Interviewer: The target is a bacterial HEPN domain-containing protein: MESIVRQRVRTFWGKSEERLRAARLLLQQGFYEEAVSVSYYATLWAARALLLTEGAEPRTHEGVRTMLGLYFIRTGRLPQEVGKLFTRRLDDRMSADYSDVNFLSSEDAEEAIEQAERFLNAVRPLVEEYLKDTE

The starting binder is this nanobody: QVQLVESGGGLVQAGGSLRLSCAASGFTLDSAVAAWYRQAPGKEREWVAAINIPGIITRYADSVKGRFTISRDNAKNTVYLQMNSLKPEDTAVYYCNVISLRGDEPLPEYWGQGTQVTVSA

A model of the two together, with the target as the first chain:
Amino acid sequence: MESIVRQRVRTFWGKSEERLRAARLLLQQGFYEEAVSVSYYATLWAARALLLTEGAEPRTHEGVRTMLGLYFIRTGRLPQEVGKLFTRRLDDRMSADYSDVNFLSSEDAEEAIEQAERFLNAVRPLVEEYLKDTE
Amino acid sequence: QVQLVESGGGLVQAGGSLRLSCAASGFTLDSAVAAWYRQAPGKEREWVAAINIPGIITRYADSVKGRFTISRDNAKNTVYLQMNSLKPEDTAVYYCNVISLRGDEPLPEYWGQGTQVTVSA
């Protein structure tokens, strides 16, 4: 009934939601660096799910950013602000990876999660519409 | 296949102690942060305690600080909650939560089925 591609889109989207839930738990538990990291992966899997609806499977995090821009931002299918959310999450993740000492506050983790939530909320309708269009 | 099983709950009088255990099977806890939550009837599930992967950093809700201690034993693939000086308001179902931070492959969170703790006056 459901095609292999649709099953993969559904799986990728599920991974994004699981990571967003985990990031919220990590924030509650006081593990702020972990919450920021996991919230980025929520945006990554959501973007990958969306790109797969167009048959695109970039192999790098920068490839995801580039293709999101080309397929959805420049075409007006998503607001420019959504592309900025992804870029900000990617940049923050890269900065945290290279820090010798990382003292993130609860406010930093809350902001990261909020931005991930906004990204998923913007992407969700497009993914849901793709999953609804075919039988 | 992957399971978290809580045990050690029961009925105890106020001022008493209980030790809860959360045993993992189907995966190892050495890559997961762990936490305990609890839910009293008619209330939302609330966070109680958390422990990081190395077991060096622990955090507690204000309502249990000084009375509860979370710990882990990776050799036994188990997380513990030592509950001392129990009060009737500690009565709840206690749930174990683990969040795996080992890459993108497994689900990032798992929950146990819960164990009942009842503290009588």

All structures and outcomes here are computed rather than measured.

The first trial is E109→I in the binder's CDR3, where the glutamate forms a salt bridge with target R21. What happens?

Designer: The calculation favors it, and it becomes the reference, the design that further substitutions build on. Isoleucine rests against target R21, A22 and L25, so covering this helix with a nonpolar side chain seems worth more than the charge pair.

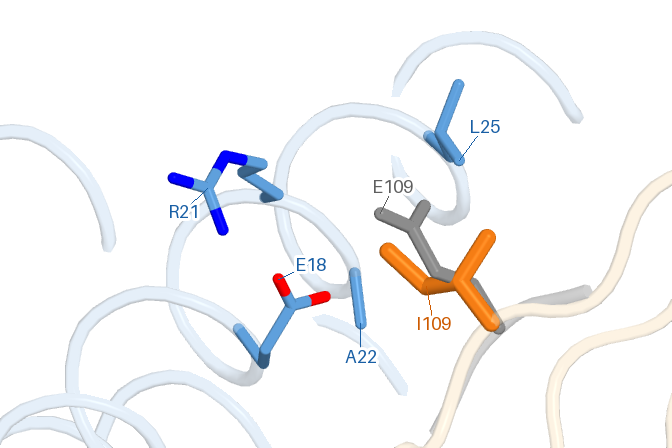
E109→I beside target E18, R21, A22 and L25, with the old side chain gray, the new one orange and the target blue. These views use one predicted model apiece and draw its polar contacts as dashes; a bond that most other predictions lack is treated as absent in the text.

Interviewer: Next is N97→K + L101→I + P108→I + I109→W. N97 hydrogen-bonds to target Q29, L101 meets target E34, and the other two line the target helix from E18 to L25.

Designer: The set is strongly disfavored, and no reliable pose emerges. Lysine and tryptophan may crowd their sites, but no single substitution can be blamed.

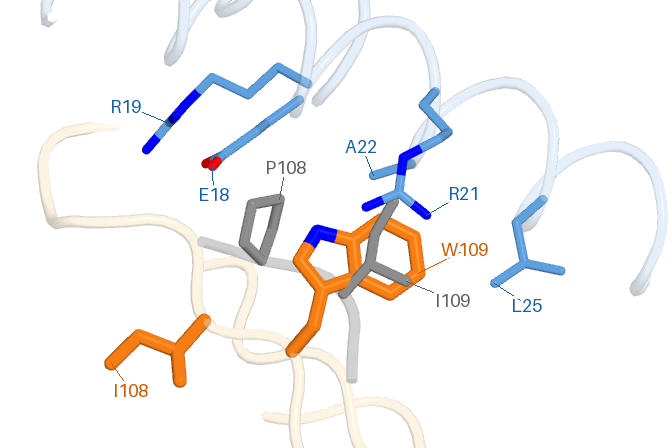
I109→W and P108→I near target E18, R19, R21, A22 and L25.

Interviewer: What about A35→T + E105→D + P108→T? A35 touches target Q29, E105 has a backbone hydrogen bond with target R19, and P108 lies against target E18, R19 and A22.

Designer: Together they are expected to hurt badly. The binder's placement is uncertain, leaving no contacts to explain why.

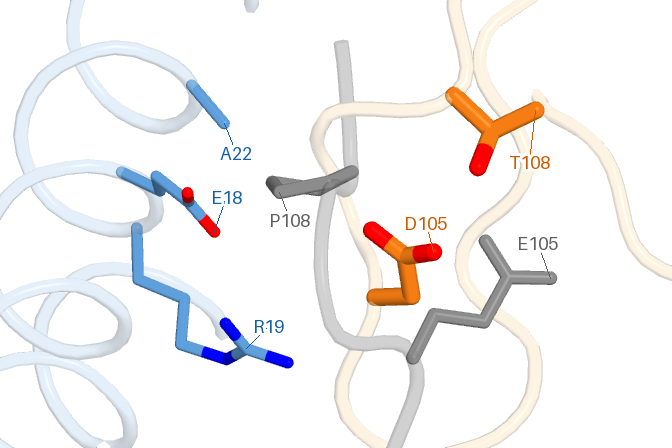
P108→T and E105→D with target E18, R19 and A22.

Interviewer: And P106→F alone? That CDR3 proline only grazes target K15 and R19.

Designer: It is heavily disfavored. Phenylalanine reaches target L44, W45 and R48, but the binder shifts, and its framework Y37 loses the hydrogen bonds to target Q28 and Q29. The new patch apparently cannot repay that loss.

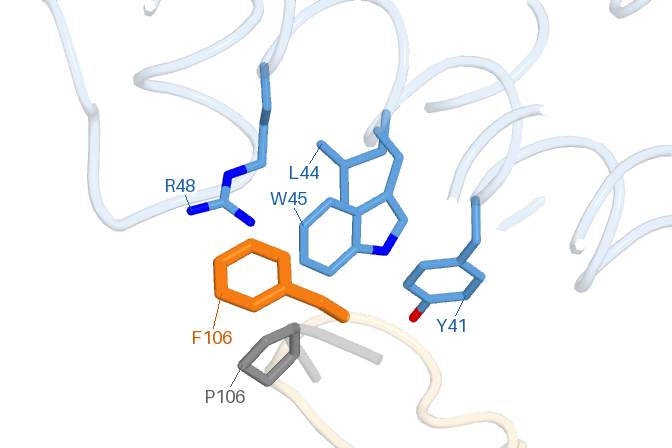
P106→F among target Y41, L44, W45 and R48.

Interviewer: R59→D reverses a CDR2 charge that sits against target G30. How does it fare?

Designer: It is expected to hurt a great deal. Aspartate meets target Q29 in an altered pose, and binder Y37 again loses its hydrogen bonds. Arginine's reach toward the target's loop backbone may help hold the binder in register.

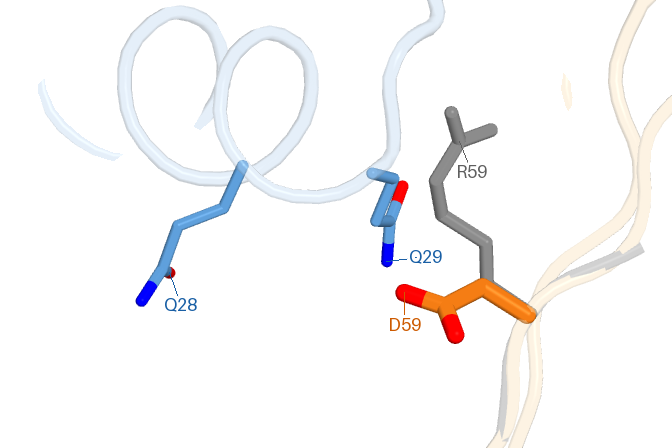
R59→D next to target Q28 and Q29.

Interviewer: Then comes A50→H + I51→Y + L101→H. In CDR2, A50 touches target Q29 and F31 while I51 skims F31, and L101 in CDR3 contacts target E34.

Designer: The calculation strongly disfavors this and gives no dependable pose. Histidine might be too large for the alanine's space, though the trial doesn't isolate it.

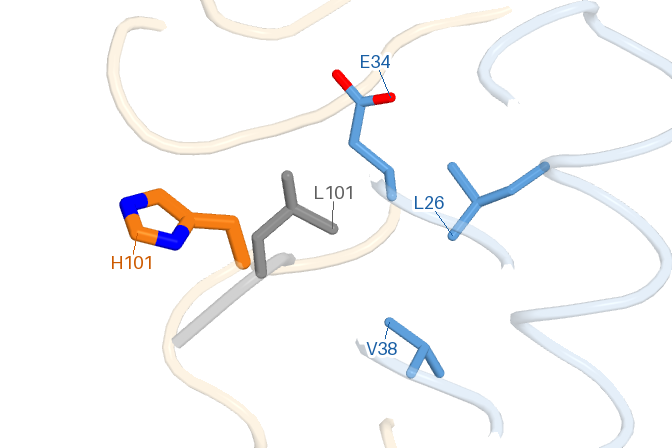
L101→H, overlaid on the earlier pose, with target L26, E34 and V38.

Interviewer: How about A50→V + D104→Y + P108→E? A50 adjoins target Q29 and F31, D104 brushes target K15 and R19, and P108 covers target E18, R19 and A22.

Designer: That is sharply disfavored, with no trustworthy placement. A glutamate near target E18 could be repelled, but that is conjecture.

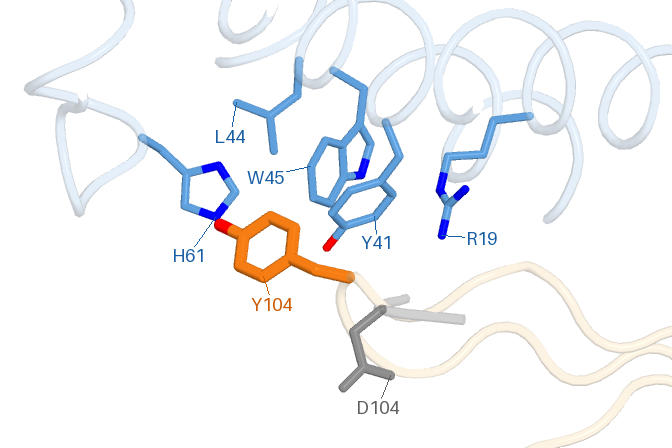
D104→Y with target R19, Y41, L44, W45 and H61.

Interviewer: What does L101→S do by itself, replacing the leucine against target E34?

Designer: It is expected to hurt severely. Serine makes no lasting contact, binder R59 loses target G30, and binder P108 loses target R19 and A22. Leucine's nonpolar bulk probably helps seat other parts of the interface too.

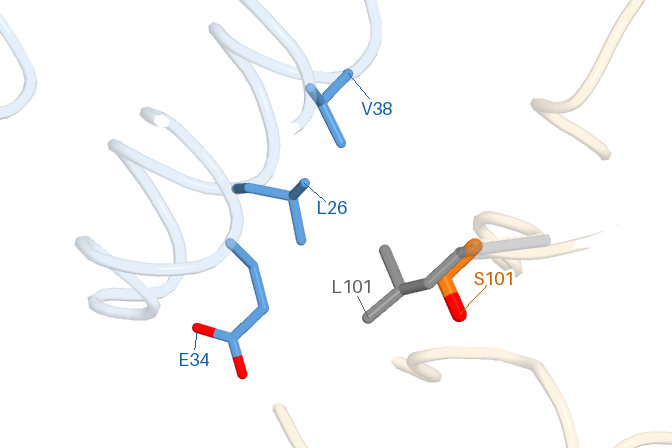
L101→S facing target L26, E34 and V38.

Interviewer: Next is V33→T + A35→N + L101→A + P108→K. The CDR1 pair touches target L26, Q29 and F31, and the CDR3 pair touches target E34, E18, R19 and A22.

Designer: The combination is disfavored by a wide margin, and its pose is unresolved. Shortening L101 may cost what it does with serine, but the other changes could contribute.

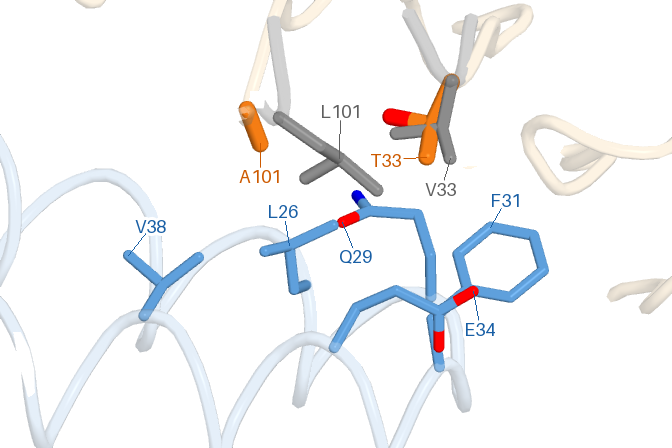
V33→T and L101→A near target L26, Q29, F31, E34 and V38.

Interviewer: And R59→W, an aromatic ring in place of the arginine at target G30?

Designer: The calculation strongly disfavors it and cannot place the binder with confidence. Since aspartate also fares poorly, this site seems to prefer a long, flexible, positive side chain.

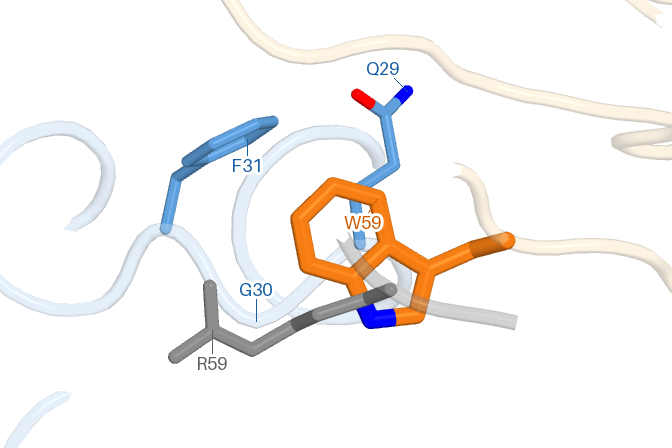
R59→W beside target Q29, G30 and F31.

Interviewer: Now S100→D + P106→F + P108→T, all in CDR3. S100 has no stable contact, P106 grazes target K15 and R19, and P108 rests on target E18, R19 and A22.

Designer: This is expected to help, and all three enter the reference. The new side chains hardly touch the target. However, binder D104 gains a backbone hydrogen bond to target R19 and contact with Y41, while binder E105 settles against target W45. The loop probably rearranges. P106→F is disfavored alone, so its effect seems to depend on its neighbors.

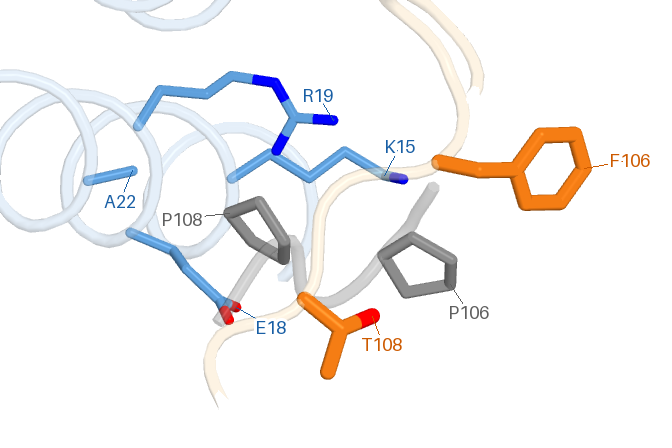
P108→T and P106→F with target K15, E18, R19 and A22.

Interviewer: What of A50→Y + D104→E + F106→I + L107→Y? A50 meets target Q29 and F31, D104 engages target R19, Y41 and W45, F106 skims target R19, and L107 covers target E18, R19, A22 and V38.

Designer: They are expected to hurt greatly, and no convincing pose appears. Every set that enlarges A50 has fared badly, which suggests limited room there without proving it.

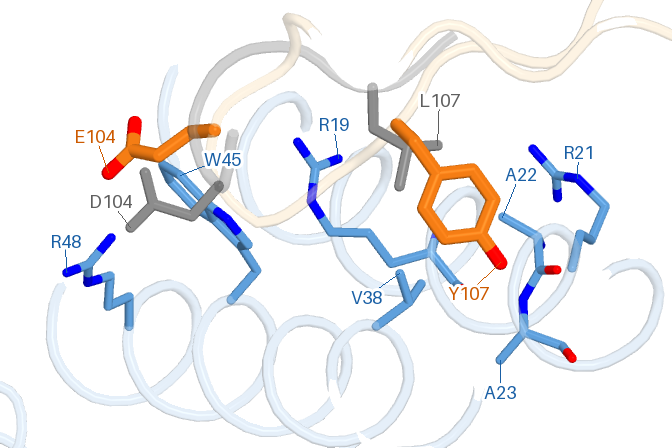
L107→Y and D104→E, overlaid on the earlier pose, near target R19, A22, V38 and W45.

Interviewer: V33→I adds one carbon to a CDR1 residue touching target F31. Does it matter?

Designer: The calculation is essentially indifferent, so the reference keeps valine. Isoleucine reaches target L26 as well, and binder R59 picks up target Q29 and F31, without a clear benefit.

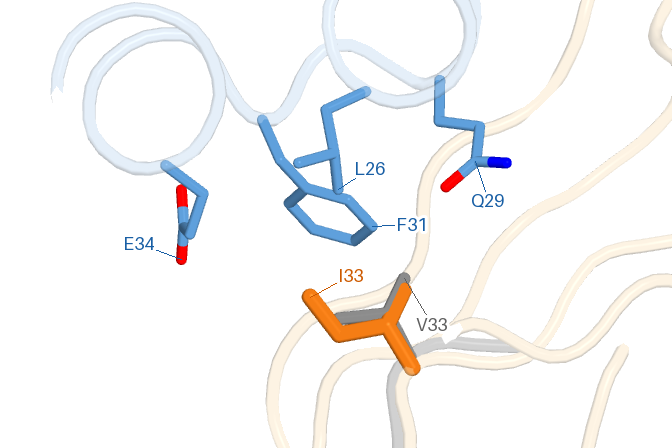
V33→I among target L26, Q29, F31 and E34.

Interviewer: Then L101→M + L107→K + I109→Y. L101 now only brushes target L26, E34 and V38. L107 covers target E18, R19, A22 and V38, and I109 lines the helix with a backbone hydrogen bond to target E18.

Designer: This trial is strongly disfavored. Methionine makes fuller contact, but lysine keeps only target E18, and tyrosine loses the backbone bond. Either loss might outweigh the gain.

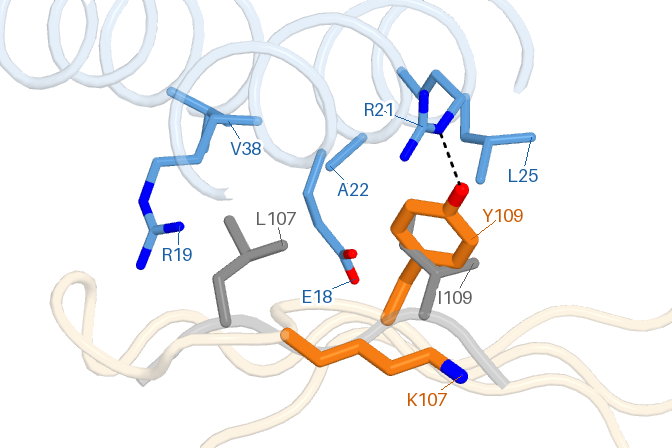
I109→Y and L107→K along target E18, R19, R21, A22, L25 and V38.

Interviewer: And F106→L, where the ring lightly touches target R19?

Designer: It is expected neither to help nor to hurt, and phenylalanine stays. Leucine makes the same glancing contact, suggesting that the ring adds little in this reference.

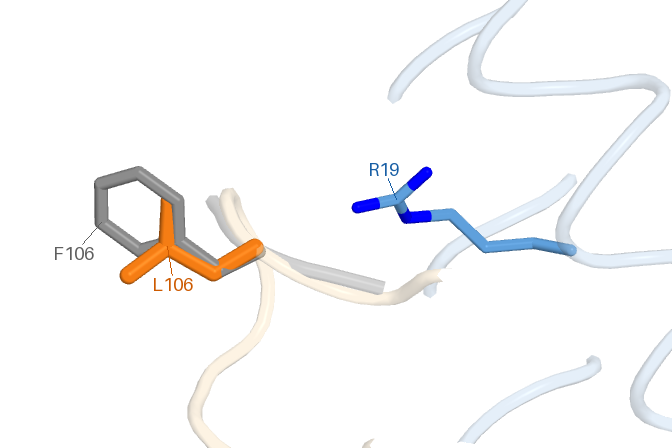
F106→L beside target R19.

Interviewer: What about V33→I + G103→D + D104→L + L107→A? V33 touches target F31, and G103 grazes target R19. D104 lies on target Y41 with backbone bonds to R19 and W45, and L107 spans target E18, R19, A22 and V38.

Designer: The calculation favors the set, which becomes the reference. I33 touches target L26 and F31, D103 has no stable contact, and L104 rests on target Y41. A107 keeps target V38 and makes a backbone bond to R19. Binder L101 gains target L26, while binder E105 gains target Y41 and a backbone bond to W45. Leucine plausibly suits the tyrosine ring, and alanine may let the loop sit closer, but the credit belongs to the whole set.

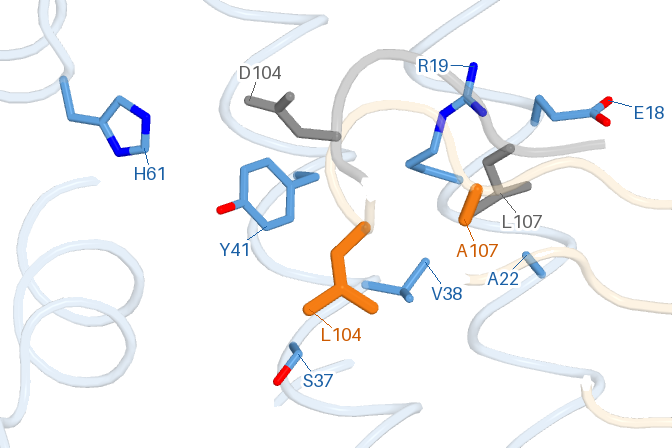
D104→L and L107→A with target R19, A22, V38 and Y41.

Interviewer: Which design comes out best overall?

Designer: That one, which is strongly favored over the start and has a confidently predicted interface: QVQLVESGGGLVQAGGSLRLSCAASGFTLDSAIAAWYRQAPGKEREWVAAINIPGIITRYADSVKGRFTISRDNAKNTVYLQMNSLKPEDTAVYYCNVIDLRDLEFATIYWGQGTQVTVSA

It carries V33→I + S100→D + G103→D + D104→L + P106→F + L107→A + P108→T + E109→I.

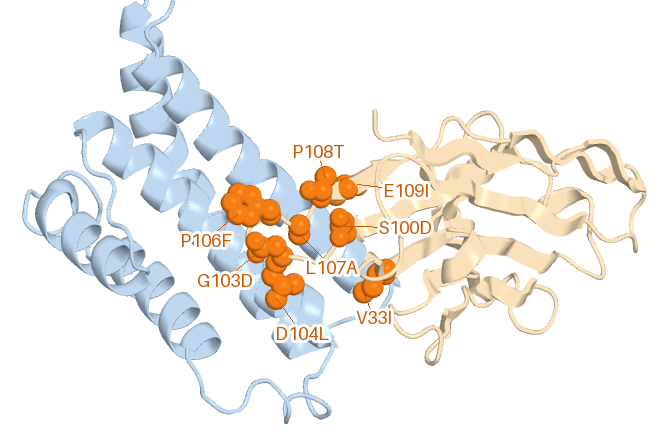
The final complex, with the target pale blue, the binder pale orange and side chains that differ from the start as orange spheres.

Interviewer: So what does this target want from a binder?

Designer: Around target Q28 to F31, the predictions favor keeping the hydrogen bonds from binder Y37, N97 and R59, with alanines at 35 and 50. Over target A22, L25 and L26, they favor aliphatic side chains: binder I99, L101 and I109. They also favor a CDR3 that lays residues 104 to 106 against target Y41 and W45, pairs binder E105 with target R48, and makes backbone bonds to target E18, R19 and W45.

Single substitutions argue against aspartate or tryptophan at binder position 59, serine at 101, and new contacts that cost Y37 its hydrogen bonds. Larger residues at 35 and 50 also look risky, though that evidence comes only from combinations.